What a binder needs on the helical face of a PIN-family toxin

The surface covered here is a greasy patch edged with positive charge. Helices of the target supply most of it, a short loop carrying a phenylalanine and a proline forms one side, and several lysines stand around the rim. The target is a putative toxin-antitoxin system toxin component of the PIN family, from uncultured Selenomonas sp.; the sequence shown may be one domain of it. The binder is a small designed protein of 89 residues.

Target sequence: MLDTNILVSMIIFPNQLFLDMLAAITKHHKLVLSSYVLNELYDVVRRKFPKGQEAFKKFLAAIPYEMFVTPQDMDLGLFEIRDAMDYPVLYSAIVSKSDVLITGDKDILTVEHIDHPEILTARDFVAKFGEDAEIEKE

Starting binder sequence: MSEEERARREIEARSNSYTFNFLLIQVEFLLNLMEAGDLSEQYLRDAAFALNSLVERSRKFPVTEEQRREAEEHMRRYVRVYERYLRSQ

Predicted starting complex, target first:
Amino acid sequence: MLDTNILVSMIIFPNQLFLDMLAAITKHHKLVLSSYVLNELYDVVRRKFPKGQEAFKKFLAAIPYEMFVTPQDMDLGLFEIRDAMDYPVLYSAIVSKSDVLITGDKDILTVEHIDHPEILTARDFVAKFGEDAEIEKE
Amino acid sequence: MSEEERARREIEARSNSYTFNFLLIQVEFLLNLMEAGDLSEQYLRDAAFALNSLVERSRKFPVTEEQRREAEEHMRRYVRVYERYLRSQ
């Protein structure tokens, strides 16, 4: 899964890291986006990047992803996190049984006692699952 | 060619096509901003990076005629916004 800030950054900031991340995802992984993250994305784009609304729609139409509906009746006892707005992001990744959550959010990255998913930055994801890492495992 | 090699090549071709379309969308976004008057050296550098990546991929991997035409149109639009930037200096 990806958080909202990663999605925004991928579309508006061309760089090699996000190209390598996209290649790793589209070759060997399934992209899952939670309904919570998708709703937050649409709100951020509408408010902060109104001229980019078409680009974000085209991106979501062009990239294969599966939506996971974030439950409204979340179990609030699964983990502790400082920012309550981040709880649905990690919760969705846990209950969807996602293998990886890619995020730059330090509050999510530092949550303790989470066995699954792996919680990685984009850089750490590419280092572990990118072309060079995939060549070693194959 | 084994069935495994054919499947791997199909995955790589699809992945490259997704990445190519992603780059086309990034360039279109940046061009739309610059054509609307948000000209900056950083947007030009970002667009140049994405356009260079499109060119490199088109040399190494097959692209559709539609993908090629869109990339060529983006290149023409880039030249025009770059000329506008130079005139504004």

In the starting model, the binder's helix 1 does most of the work. Its Phe22 reaches target Met10, Ile11, Leu19, Leu22 and Phe59, while its Phe29 lies against target Ile12, Lys51, Gly52 and Ala55. Polar contacts surround this core: binder Ser15 hydrogen-bonds to target Thr26, binder Gln26 to the backbone of target Met10, and binder Glu28 and Asp38 form salt bridges with target Lys58 and Lys51. Helix 2 of the binder adds Asp46, Phe49 and Ala50, all against target Pro14.

The structures and the outcomes below are all computed; nothing here was measured. Each mutant is compared with the current lead, the best-ranked design up to that point, which at first is the starting design.

1. What does a larger, aromatic side chain do at binder position 23, in the middle of helix 1, where Leu23 lies against target Leu19? The change is Leu23→Phe.
Result: The mutant ranks far worse, and the current lead stays as it is. The leucine's contact with target Leu19 is not replaced by anything readable, because the model gives no reliable placement for Phe23. A likely reason is size: the ring may be too bulky for the space leucine fills.

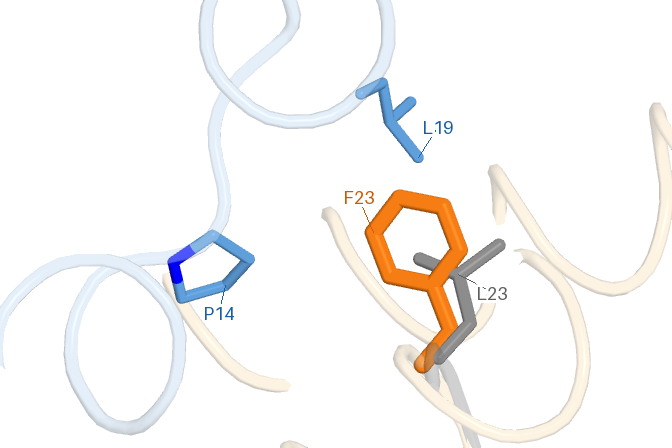
Close-up of Leu23→Phe with target Pro14 and Leu19; the old side chain is gray, the new one orange and the target's residues blue. The close-ups each come from a single predicted structure, whose polar contacts are dashed; a bond that most other predictions lack is treated as absent in the text.

2. Can two aromatic positions be altered together? Tyr18→Trp enlarges a helix 1 residue beside target Thr26 and Pro64, and Phe49→Leu removes a helix 2 ring that touches target Pro14, Asn15, Gln16 and Leu19.
Result: Together, the changes are predicted to destabilize the complex strongly, so the lead is kept. Neither new side chain has a dependable position in the model. Bulk at 18 or the lost ring at 49 could be responsible, but this mutant cannot separate them.

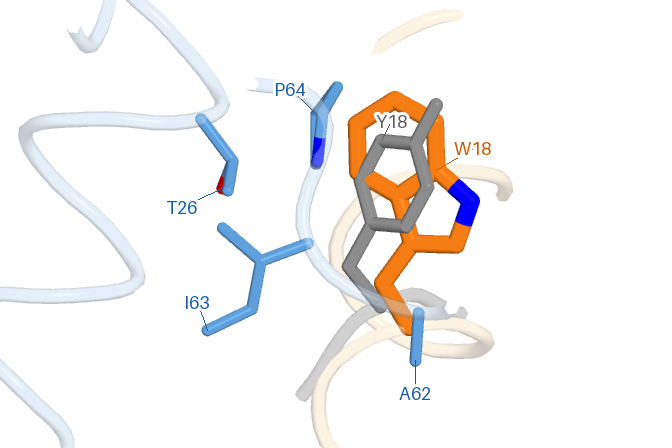
Close-up of Tyr18→Trp with target Thr26, Ala62, Ile63 and Pro64.

3. What follows from reversing a charge near the start of helix 1, where binder Glu12 only grazes target Lys27? The change is Glu12→Arg.
Result: This one ranks far lower, and the lead does not change. Arg12 finds a salt bridge with target Glu138, but it also sits close to target Lys27, which carries the same positive charge. Repulsion between the two probably outweighs the new bridge.

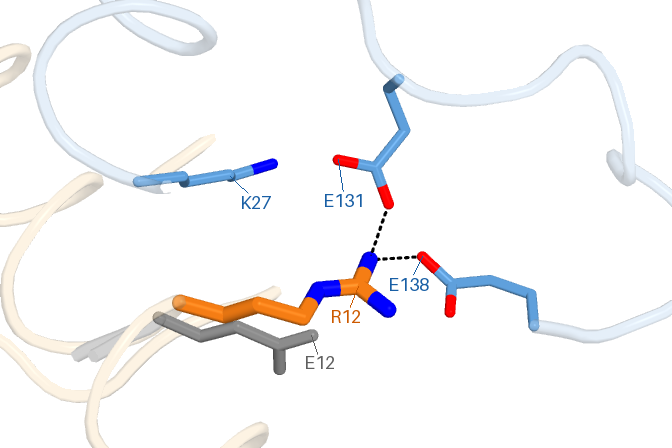
Close-up of Glu12→Arg with target Lys27, Glu131 and Glu138.

4. Does more aromatic surface help near the end of helix 1, where binder Leu33 rests on target Lys51? The change is Leu33→Trp.
Result: It ranks worse, though not drastically, and is not carried forward. Trp33 leaves target Lys51 for target Phe49. Elsewhere, binder Ile25 gains target Phe59 and binder Ala36 gains target Lys51. These gains do not explain the poorer ranking; the cost of fitting so large a side chain may be part of it.

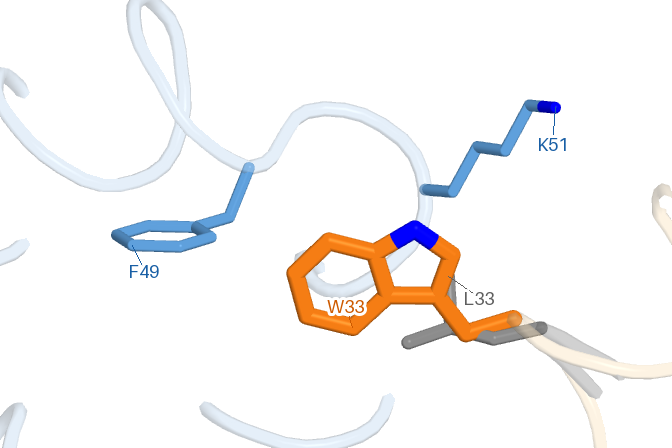
Close-up of Leu33→Trp with target Phe49 and Lys51.

5. Could an acidic residue serve at binder position 25, on helix 1, where Ile25 meets target Ala55 and Lys58? The change is Ile25→Glu.
Result: A large predicted destabilization follows, and the lead remains in place. Isoleucine's contacts give way to a side chain the model cannot place with any certainty. A lysine is nearby, but a charged group probably pays too much for replacing a greasy one here.

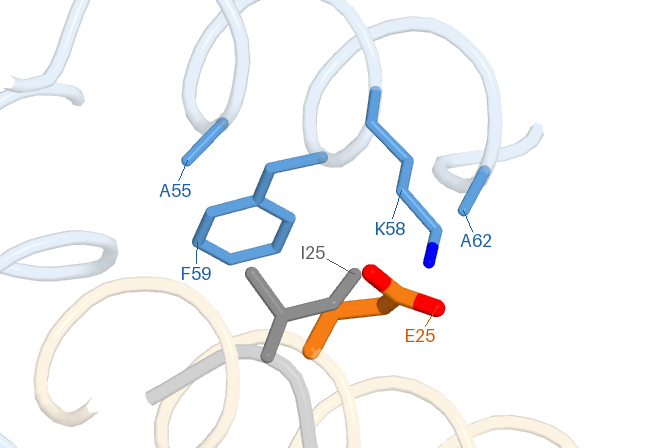
Close-up of Ile25→Glu with target Ala55, Lys58, Phe59 and Ala62.

6. What if the ring at binder position 18 gives way to a branched aliphatic side chain? The change is Tyr18→Ile, on helix 1 beside target Thr26 and Pro64.
Result: The mutant ranks better and becomes the current lead. Ile18 touches the same two target residues as tyrosine did, so its own contacts do not account for the gain. Nearby, binder Glu12 now forms a salt bridge with target Lys27, and this pairing of opposite charges may contribute.

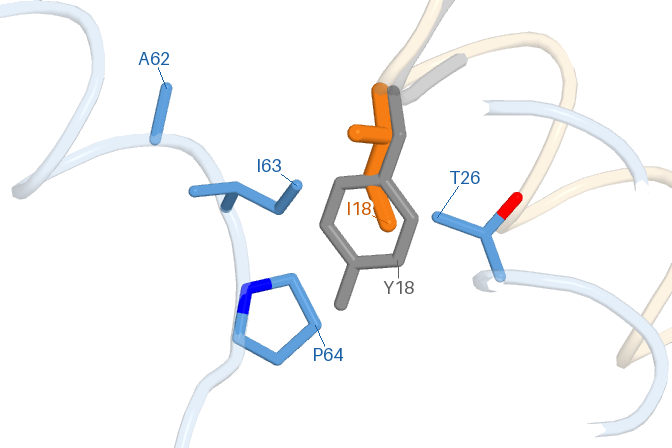
Close-up of Tyr18→Ile with target Thr26, Ala62, Ile63 and Pro64.

7. Does position 18 need a greasy side chain at all? Ile18→Ser puts a small polar group where the lead's isoleucine lies against target Thr26 and Pro64.
Result: Far worse is the ranking, and Ile18 is retained. The serine has no trustworthy placement, so the isoleucine's contacts cannot be said to survive. Serine offers much less nonpolar surface, which plausibly explains the loss.

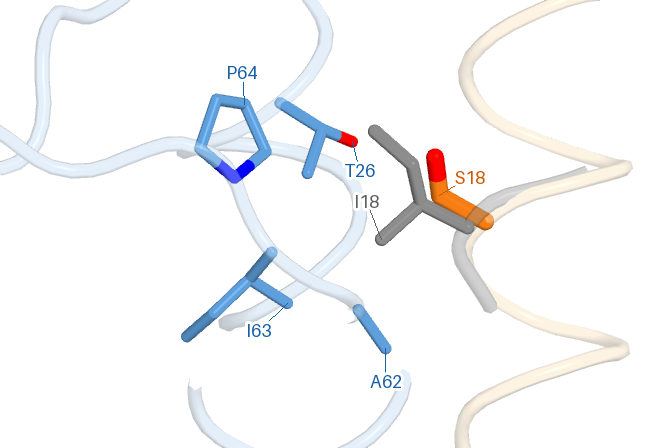
Close-up of Ile18→Ser with target Thr26, Ala62, Ile63 and Pro64.

8. Is any aliphatic residue good enough at position 18? Ile18→Leu keeps the size and the greasy character but moves the branch in the side chain.
Result: The complex is predicted to be strongly destabilized, and the lead still carries Ile18. This is surprising, because Leu18 keeps both target Thr26 and Pro64, while binder Glu28 gains a salt bridge with target Lys58 and binder Ala36 gains contact with target Lys51. The contacts do not explain the outcome. Side-chain shape may matter here, since little else differs.

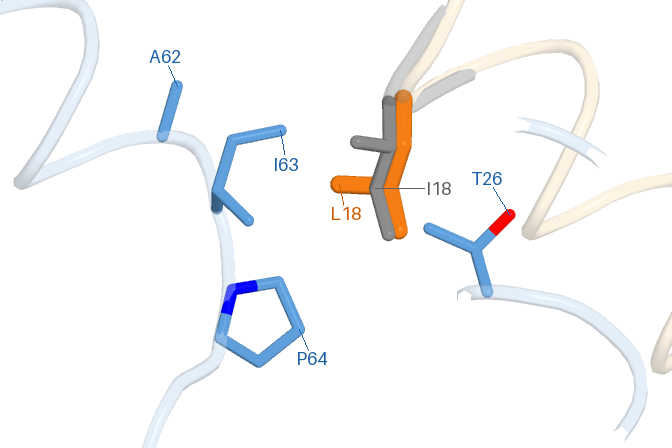
Close-up of Ile18→Leu with target Thr26, Ala62, Ile63 and Pro64.

9. How much does charge matter at binder position 57, far along helix 2, where Arg57 scarcely meets target Leu19? The change is Arg57→Glu.
Result: The ranking is about the same, and the lead is left unaltered. Glu57 makes no lasting contact with the target. As the arginine had little contact to lose, a near-neutral outcome is reasonable.

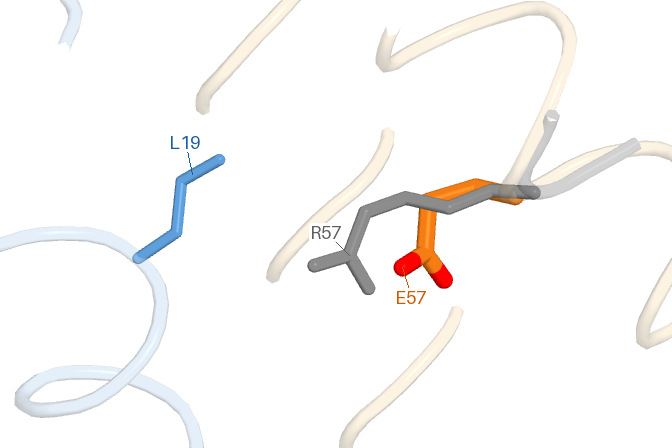
Close-up of Arg57→Glu with target Leu19.

10. Can helix 2 be altered at two contact points together? Asp46→Lys reverses a charge beside target Pro14, and Phe49→Leu replaces the ring that touches target Pro14, Asn15, Gln16 and Leu19.
Result: This pair ranks far worse and is not adopted. Neither Lys46 nor Leu49 settles into a position that can be trusted. Losing the aromatic ring may hurt, as may the reversed charge, but with both made together neither can be singled out.

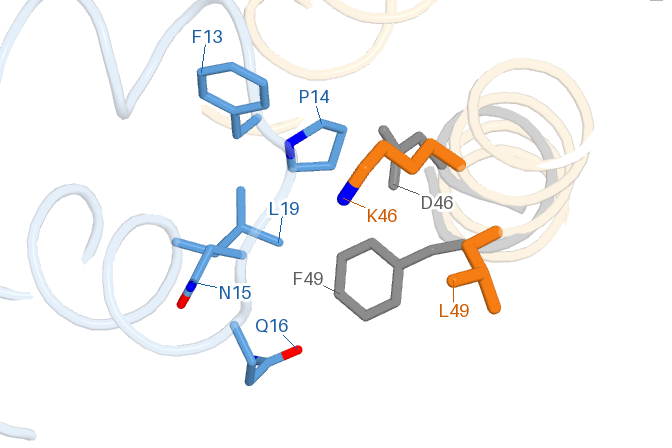
Close-up of Asp46→Lys + Phe49→Leu with target Phe13, Pro14, Asn15, Gln16 and Leu19.

11. Can a marginal position on helix 2 be made to work harder? Binder Ser53 just brushes target Leu19, and Ser53→Tyr offers a large ring there.
Result: The mutant is predicted to destabilize the complex by a wide margin, and Ser53 stays in the lead. Yet Tyr53 does make fuller contact with target Leu19, so the contact list points the other way. The ring's bulk may cost more than the contact returns.

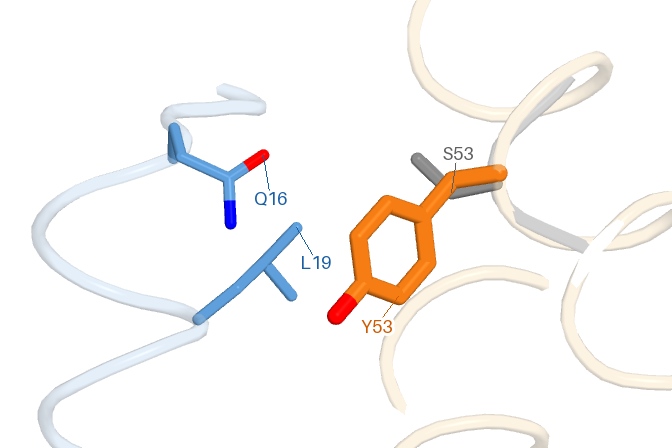
Close-up of Ser53→Tyr with target Gln16 and Leu19.

12. What do two milder replacements do together? Ile25→Leu is a subtle change on helix 1 beside target Ala55 and Lys58, and Asp46→Ser removes a charge on helix 2 beside target Pro14.
Result: Again the ranking is far lower, and the lead holds. Leu25 trades target Ala55 and Lys58 for target Phe59, while Ser46 still touches target Pro14. Binder Phe29 gains target Ile11 and binder Gln42 gains target Phe13, but the salt bridge from binder Glu12 to target Lys27 and the contact of binder Phe22 with target Leu19 disappear. Those losses fit the outcome, without showing which change causes it.

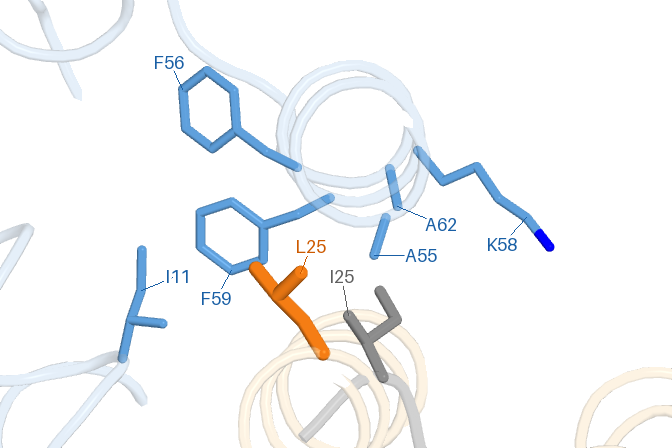
Close-up of Ile25→Leu with target Ile11, Ala55, Phe56, Lys58, Phe59 and Ala62.

13. What happens if a negative charge enters the greasy center of the interface? Phe22→Asp replaces the helix 1 ring that, in the lead, meets target Met10, Leu19, Leu22 and Phe59.
Result: It ranks far worse, and Phe22 is kept. The model finds no convincing position for Asp22. A short, charged side chain is a poor substitute for a ring among nonpolar neighbors, which probably accounts for the drop.

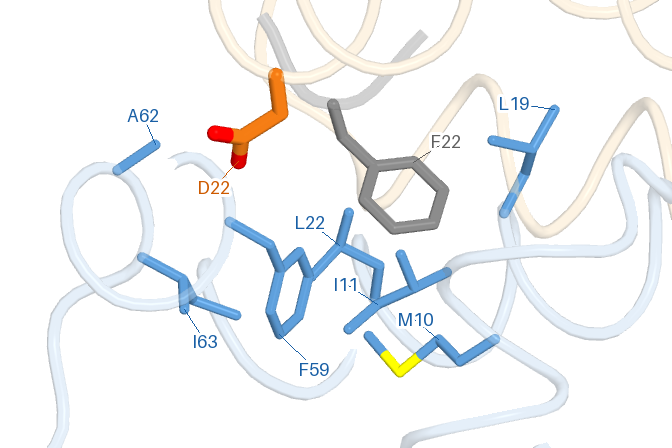
Close-up of Phe22→Asp, with the mutant laid onto the earlier design's pose, and target Met10, Ile11, Leu19, Leu22, Phe59, Ala62 and Ile63.

14. Would a ring do more than an aliphatic chain at binder position 30, on helix 1, where Leu30 lies against target Pro14? The change is Leu30→Phe.
Result: The mutant is predicted to stabilize the complex, and it becomes the current lead. Phe30 keeps target Pro14 and adds target Ile12; its larger nonpolar surface is a plausible reason for the gain. Around it, binder Glu28 pairs with target Lys58, Phe29 reaches target Ile11 and Ala36 reaches target Lys51. In exchange, the bridge from binder Glu12 to target Lys27 goes, along with binder Phe49's contact with target Leu19 and binder Ala50's with target Pro14.

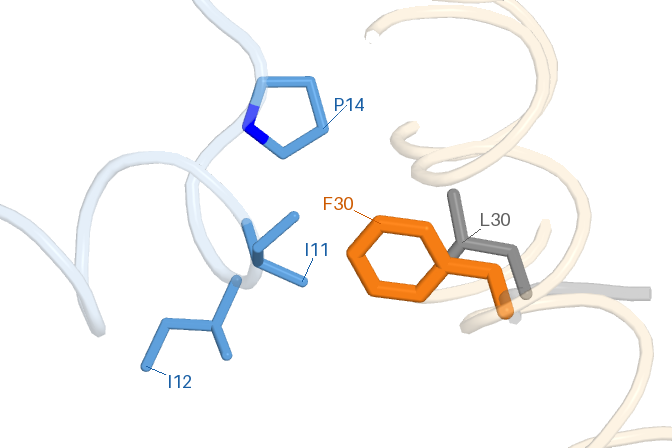
Close-up of Leu30→Phe with target Ile11, Ile12 and Pro14.

15. Can the central ring carry a polar group while a helix 2 residue turns greasy? The paired changes are Phe22→Tyr, amid target Met10, Ile11, Leu19, Leu22 and Phe59, and Ser53→Leu, near target Leu19.
Result: Together they rank higher, and both enter the current lead. Tyr22 keeps every contact of the phenylalanine and adds a hydrogen bond to the backbone of target Met10. Leu53 only skims target Asn15 and Gln16. Binder Ser15 also gains a hydrogen bond to the backbone of target Ala23, Ile18 gains target Ile63, and Thr19 gains target Leu19. The added hydrogen bond may help, but the pair was not split, so the credit is shared.

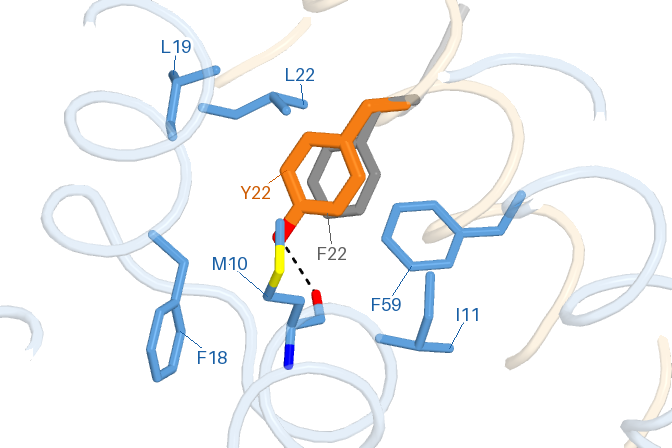
Close-up of Phe22→Tyr with target Met10, Ile11, Phe18, Leu19, Leu22 and Phe59.

16. Will a smaller, more polar ring do at binder position 49, on helix 2, where Phe49 now lies against target Pro14 and Asn15? The change is Phe49→His.
Result: There is no real difference in ranking, and the lead keeps Phe49. His49 stays on target Pro14 and hydrogen-bonds to its backbone, but loses target Asn15; binder Leu53 picks up target Pro14. Gains and losses may roughly cancel.

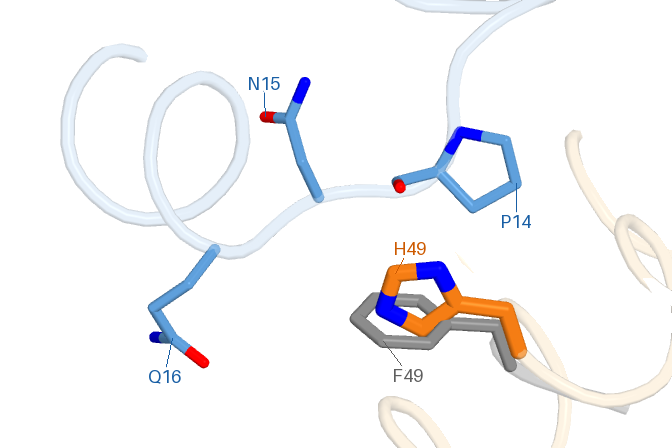
Close-up of Phe49→His with target Pro14, Asn15 and Gln16.

17. How does leucine fare at position 25 when nothing else changes? Ile25→Leu is made in the lead, where the isoleucine meets target Ala55, Lys58 and Phe59.
Result: The mutant ranks worse, and Ile25 stays. Leu25 holds on to target Lys58 and Phe59 but loses target Ala55. Binder Ile18 also loses target Ile63, and binder Glu28 no longer lies against target Lys58. The poorer fit is consistent with a preference for isoleucine's shape.

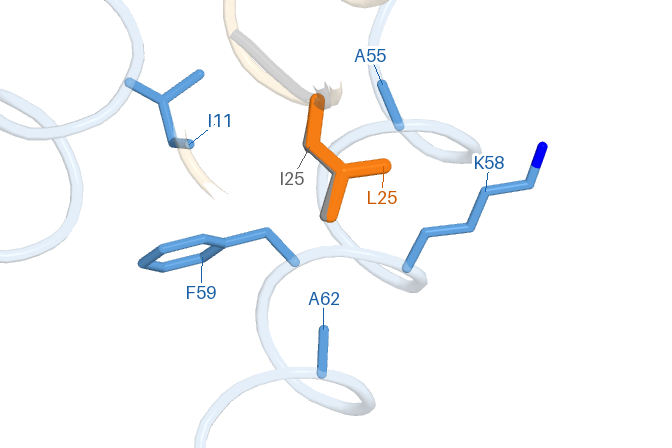
Close-up of Ile25→Leu with target Ile11, Ala55, Lys58, Phe59 and Ala62.

The best design overall is therefore the lead that carries Tyr18→Ile + Phe22→Tyr + Leu30→Phe + Ser53→Leu. It ranks far better than the starting design, and its modelled interface is confident, although whether it truly binds is unknown.

Final binder sequence: MSEEERARREIEARSNSITFNYLLIQVEFFLNLMEAGDLSEQYLRDAAFALNLLVERSRKFPVTEEQRREAEEHMRRYVRVYERYLRSQ

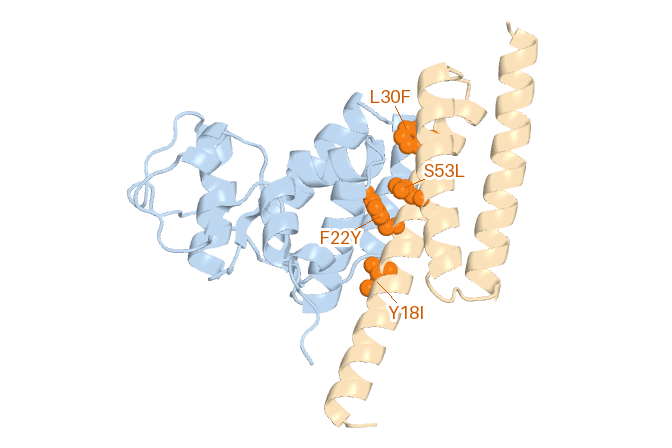
The whole final complex, with the target in pale blue, the binder in pale orange, and the side chains that differ from the start as orange spheres.

What does this target want from a binder? The predictions favor a helix 1 that is greasy and closely fitted. Position 18 favors isoleucine over tyrosine, leucine and serine, and position 25 favors isoleucine over leucine and glutamate, so shape seems to count as well as greasiness. Position 22 wants an aromatic ring among target Met10, Ile11, Leu19, Leu22 and Phe59, not an acid; tyrosine is favored there only in company with Leu53. Position 23 prefers leucine to phenylalanine and position 33 prefers leucine to tryptophan, whereas position 30 gains from phenylalanine. Added bulk therefore has to be judged site by site.

Around the rim, the target's lysines favor acidic partners. In the final model, binder Glu28 pairs with target Lys58 and binder Asp38 with target Lys51, though neither was varied. A positive charge at position 12, close to target Lys27, is best avoided.

Helix 2 gives more room in places. Position 49 accepts phenylalanine or histidine about equally; leucine there fails only in combinations, so its own effect is unproven. The same doubt covers lysine and serine at position 46. Position 53 disfavors tyrosine but accepts leucine alongside Tyr22, and position 57 tolerates a change of charge. The broadest lesson is that extra contacts alone do not promise a better predicted complex: the side chain must also suit its place.